Reshaping a minibinder against a redoxin domain protein

The target is a redoxin domain protein from Desulfovibrionales, possibly a single domain of it: MNFLKTFVLLLLLSFLPSNALSQDIHKAGIHDFKNIVESNKGKVLIINFWATWCSPCVKEFPGLMNMRQEFSEDELTIIGISMDYGMRPVENFVKLNKVNFPILLDDESIGSMLDIKSIPRTLIYNRAGEKILDHLGFISEESFRHVIERLLKMP

We start from this 78-residue minibinder: MKDLNEEVKRKVKEWLEELKRNGVKEYEVEEGDEYLRVRAITNSGEIEEYRLKVALGMIHVKKWDGKKFMNVKLLILK

The site has a strand, running through target L133, D134, H135 and L136, and a helix carrying E142, S143, H146, V147, R150 and L151. Target D115 and R121 lie at the edge. The binder's fifth strand lies along the target strand, while the loop and strand at binder positions 56 to 58 meet the helix. All structures and binding outcomes here are computed predictions, not experimental measurements. Mutations are always in the binder, and each design is compared with the baseline, the best so far.

We begin with V72T, K73P and L74Q, and the modelled interface deteriorates sharply, leaving no reliable pose. All three sit in the fifth strand. V72 and K73 only graze the target, but L74 rests on target L133 and H135. Glutamine makes that contact polar and proline removes a backbone hydrogen-bond donor, so either could be responsible.

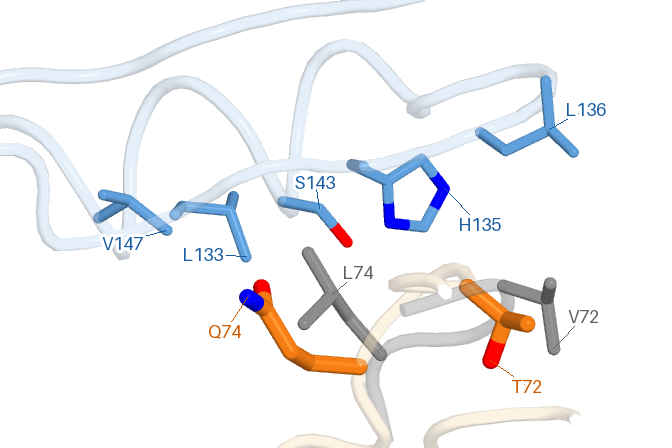
L74Q and V72T are laid onto the baseline pose near target L133, H135 and L136, with old side chains gray, new ones orange and target residues blue. Here and below, any dashes link polar atoms that lie close in one sampled model; the discussion ignores those that don't recur across predictions.

M70L, in the same strand, leaves predicted affinity about the same. Methionine packs against target D134 and L136, whereas leucine packs against R121 and L136, and binder N71 gains a backbone hydrogen bond with D134. The rearrangement brings no net benefit, and methionine stays.

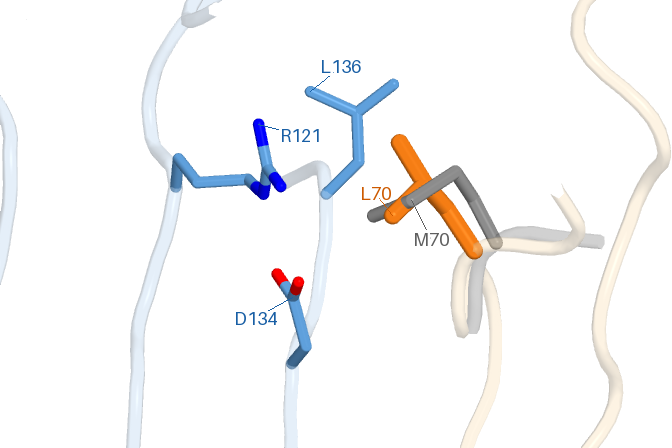
M70L is shown with target R121, D134 and L136.

G32K is computed to be roughly neutral. Neither residue makes lasting contact with the target from this loop, and the mutation is not kept.

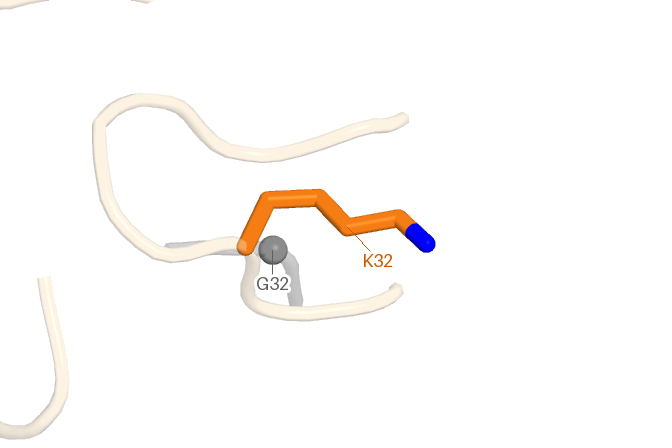
G32K is shown with no target residue close enough to draw.

Together, K53E, H60L and N71T are expected to enhance affinity, and they form the new baseline. Position 53 stays off the interface. In the fourth strand, H60 only brushes target L133, while leucine packs against it, a natural hydrophobic match. Threonine, which suits strands, trades asparagine's hydrogen bond to target H135 for packing, and pairs its backbone with D134 as well as L136. Both changes plausibly help, though their shares cannot be separated.

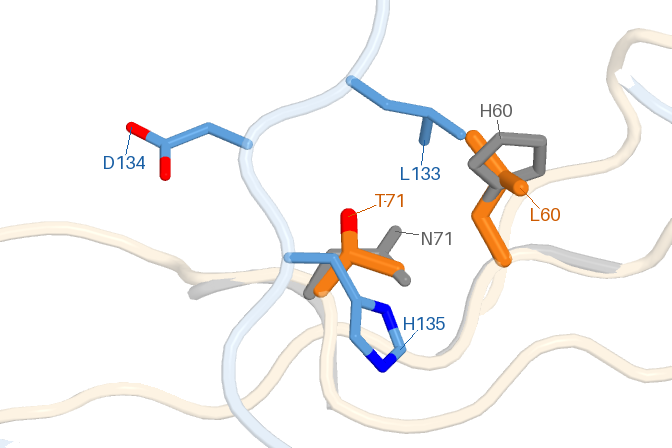
N71T and H60L are shown with target L133, D134 and H135.

With M58F, the design is about as likely to bind as the baseline, by the model. Phenylalanine keeps methionine's contacts with target H146 and V147 and adds S143, while binder L74 reaches target I139. But binder L56 loses its backbone hydrogen bond to H146, and L60 comes off L133. Gains and losses seem to cancel, so we keep M58.

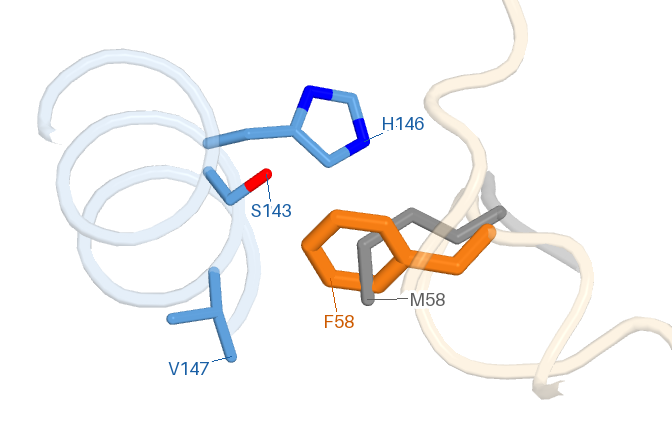
M58F is shown with target S143, H146 and V147.

The combination L56Q, M58E, K68D and L74V is computed to be highly unfavorable, and no dependable complex emerges. It makes position 56 polar, puts a charge where M58 meets target H146 and V147, and shortens the side chain lying on L133 and H135. It also reverses the charge of K68, which in this baseline forms a salt bridge with target D134. Any of these could hurt.

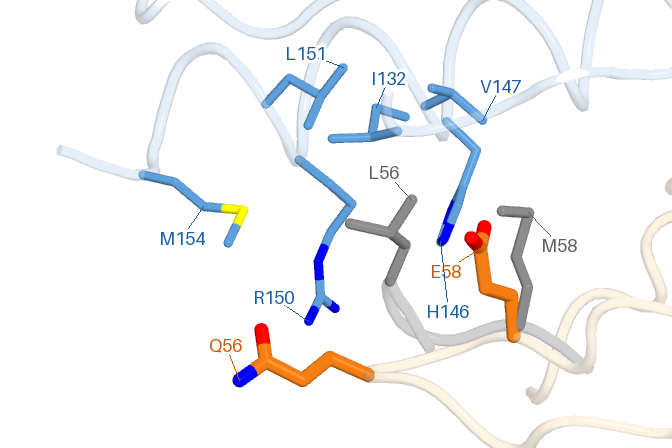
L56Q and M58E are overlaid on the baseline pose beside target H146, V147, R150 and L151.

K68E alone is expected to reduce affinity greatly, again without a credible pose. This loop lysine sits near the like charge of target R121, so an acid might seem attractive. But it also pairs with target D134, and glutamate would presumably turn that attraction into repulsion.

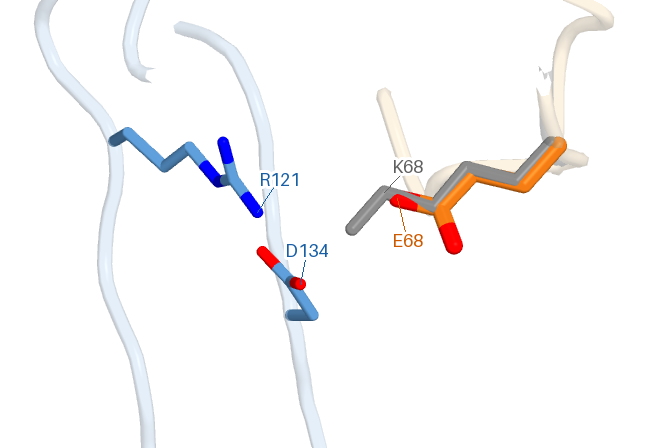
K68E is placed on the baseline pose near target R121 and D134.

With G57E, the modelled interface improves. The loop glycine makes only glancing contact with target H146 and R150. Glutamate lies against R150, forms a salt bridge with it, and hydrogen-bonds to H146 through its backbone. A long acidic side chain complements arginine well, and since this is the only mutation, it earns the credit. E57 joins the baseline.

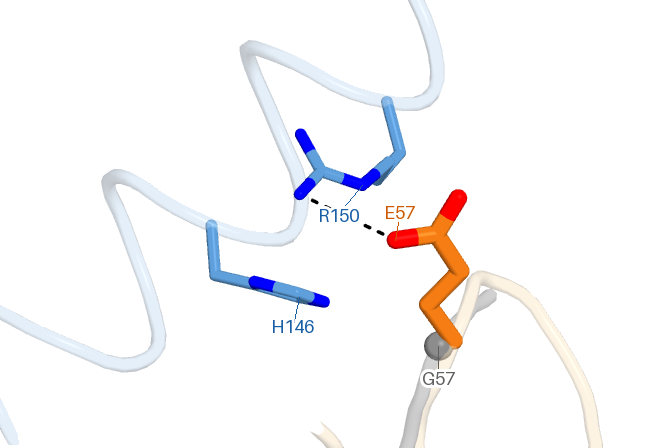
G57E is shown with target H146 and R150.

E57W, M58W and V72Y make the binder far less likely to bind, by the model, which cannot place it with confidence. The salt bridge to target R150 is no longer possible, and bulky rings replace both the methionine on H146 and V147 and the valine beside H135 and L136. Lost charge and crowding are both plausible causes.

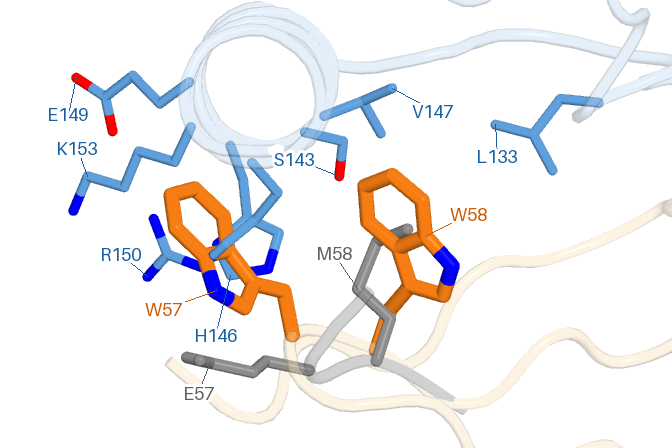
E57W and M58W are overlaid on the baseline pose near target H146, V147 and R150.

E57K is computed to be strongly unfavorable. Lysine still packs against target R150, but the salt bridge gives way to neighboring positive charges, and the backbone bond from position 57 to H146 disappears. Binder L56 also leaves R150. New contacts, from binder A55 to target R150 and M154 and from binder L74 to I139, evidently do not compensate.

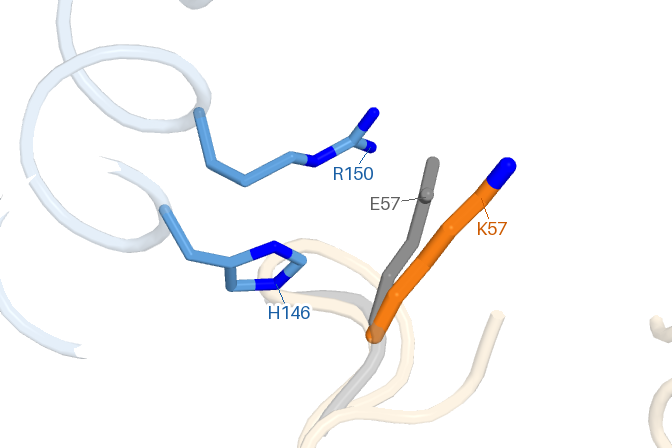
E57K is shown with target H146 and R150.

Under L56Y, E57D, V72I and L77V, the modelled interface deteriorates badly and the pose becomes uncertain. A larger ring replaces the leucine lying on target R150 and L151, and the acid facing R150 gets shorter. The other two changes are conservative and at or beyond the fringe of the site, so the loop is the likelier culprit.

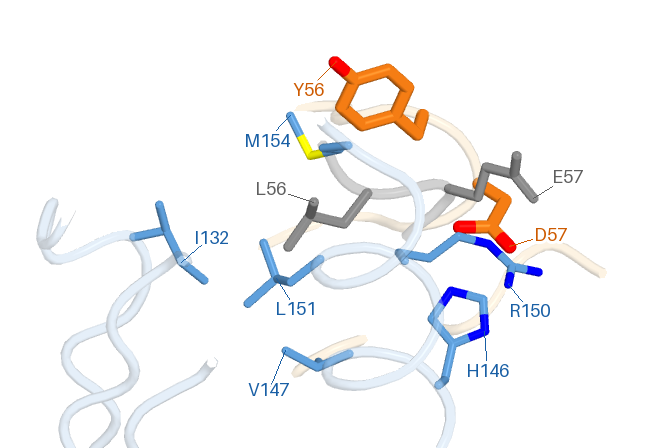
L56Y and E57D are laid onto the baseline pose near target H146, R150 and L151.

By itself, E57D is expected to reduce affinity steeply, with no trustworthy pose. Aspartate keeps the charge but is one carbon shorter. The inference is that position 57 needs glutamate's reach to lie along target R150 and pair with it. This mutation could also suffice to explain the previous result.

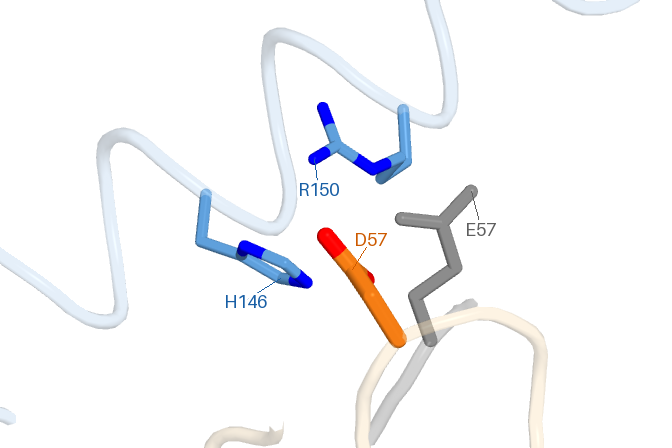
E57D is placed on the baseline pose beside target H146 and R150.

A binder with L56Q, E57Q and I76H is much less likely to bind, by the model, and finds no convincing placement. Q57 has glutamate's length without its charge. The other mutations put polar groups where L56 packs on target R150 and L151, and where I76, in the fifth strand, packs on E142 and H146. We cannot tell which loss matters most.

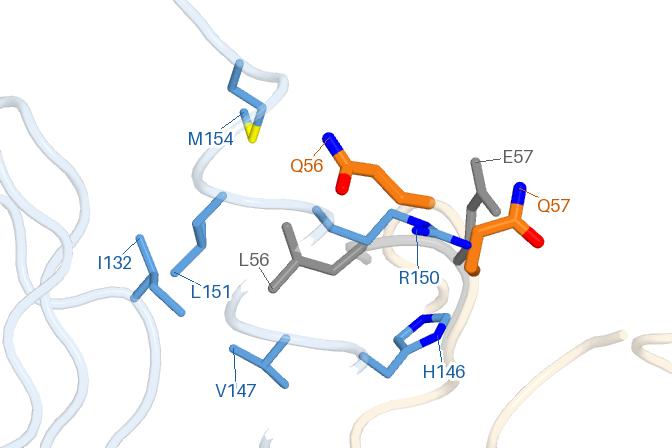
L56Q and E57Q are overlaid on the baseline pose near target H146, R150 and L151.

L56H, M58W and L77M are computed to be very unfavorable, leaving the pose unresolved. E57 is retained and L77 has no steady target contact, so suspicion falls on a polar ring beside target L151 and a bulky tryptophan against H146 and V147.

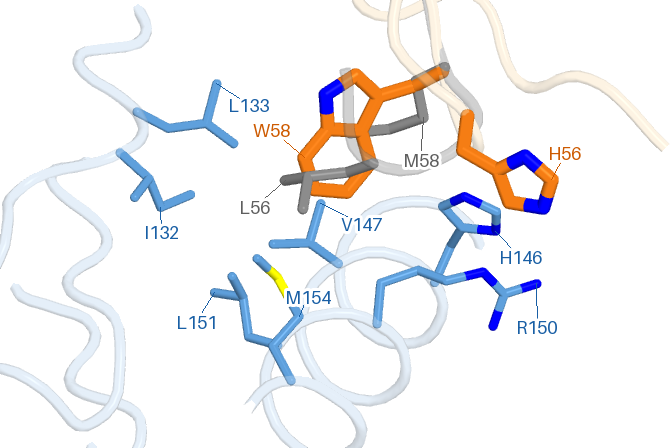
M58W and L56H are laid onto the baseline pose near target H146, V147 and L151.

Now M70L returns on the current baseline, and it is expected to enhance affinity. Here methionine packs on target R121 and D134, and leucine keeps both while adding hydrophobic L136. Binder K68 loses its salt bridge with D134, so that pairing appears dispensable. The same mutation was neutral earlier, which suggests that its value depends on the surrounding residues. L70 is carried forward.

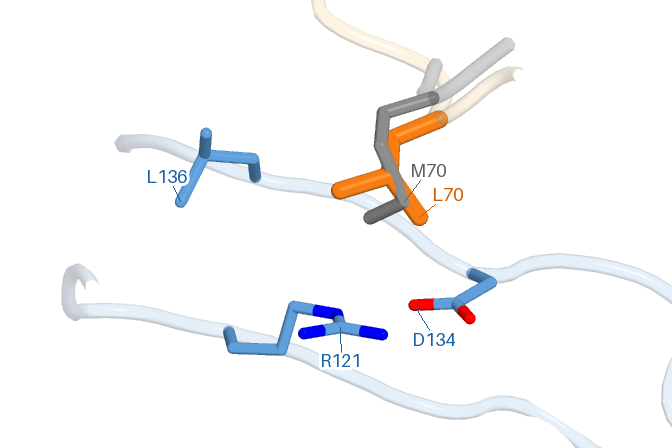
M70L is shown on this baseline with target R121, D134 and L136.

With D33E, N43Y, V54L and L75I, the modelled interface improves, and all four enter the baseline. Positions 33 and 43 are in loops, 54 and 75 in strands, and none holds a steady target contact before or after. An effect on the binder's own fold is possible, but the contacts do not explain the gain.

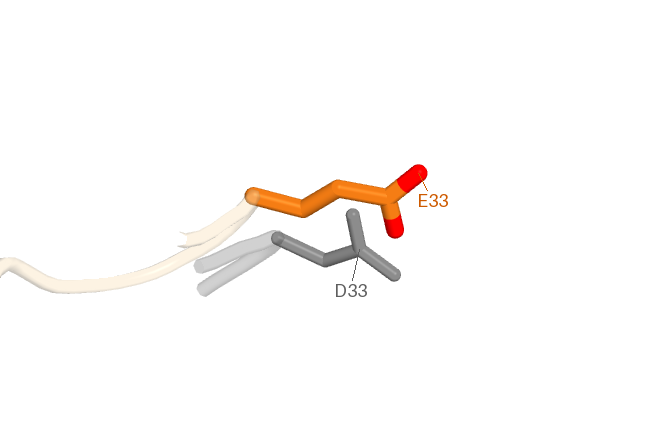
D33E is shown with no target residue near enough to draw.

M58H, K68E and K73P are expected to reduce affinity severely, and no reliable pose remains. Histidine makes the contact with target H146 and V147 more polar, proline may disturb the fifth strand near H135, and K68E, near target R121, was already computed to be damaging alone. The baseline stands.

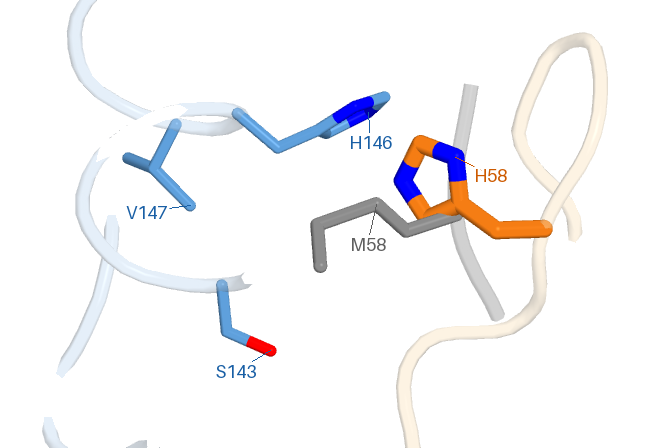
M58H is overlaid on the baseline pose with target S143, H146 and V147.

The best design overall carries D33E, N43Y, K53E, V54L, G57E, H60L, M70L, N71T and L75I. It is far more likely to bind than the start, by the model, and its interface is predicted with confidence: MKDLNEEVKRKVKEWLEELKRNGVKEYEVEEGEEYLRVRAITYSGEIEEYRLELALEMILVKKWDGKKFLTVKLIILK

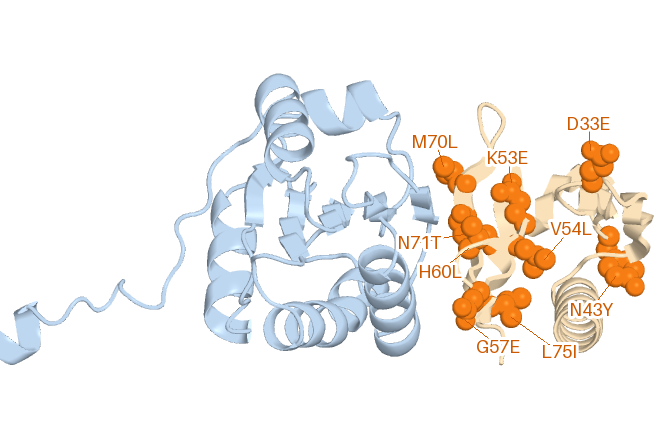
The final complex shows the target in pale blue and the binder in pale orange, with side chains that differ from the start as orange spheres.

So what does this target want? At the helix, the predictions favor glutamate at binder position 57, with both the charge and the length to engage target R150. Around it they favor hydrophobic side chains: L56 against target V147, R150 and L151, M58 or a phenylalanine against H146 and V147, and I76 against E142 and H146. Along the target strand, they favor binder T71 pairing its backbone with D134 and L136, and leucines at 60, 70 and 74 covering L133, H135 and L136. Binder K67 retains a salt bridge with target D115.

The predictions argue against lysine or aspartate at 57, and against glutamate at 68. Polar replacements at the hydrophobic positions, tryptophan at 58 and proline at 73 also look risky, although they appear only in combinations and so cannot be blamed individually.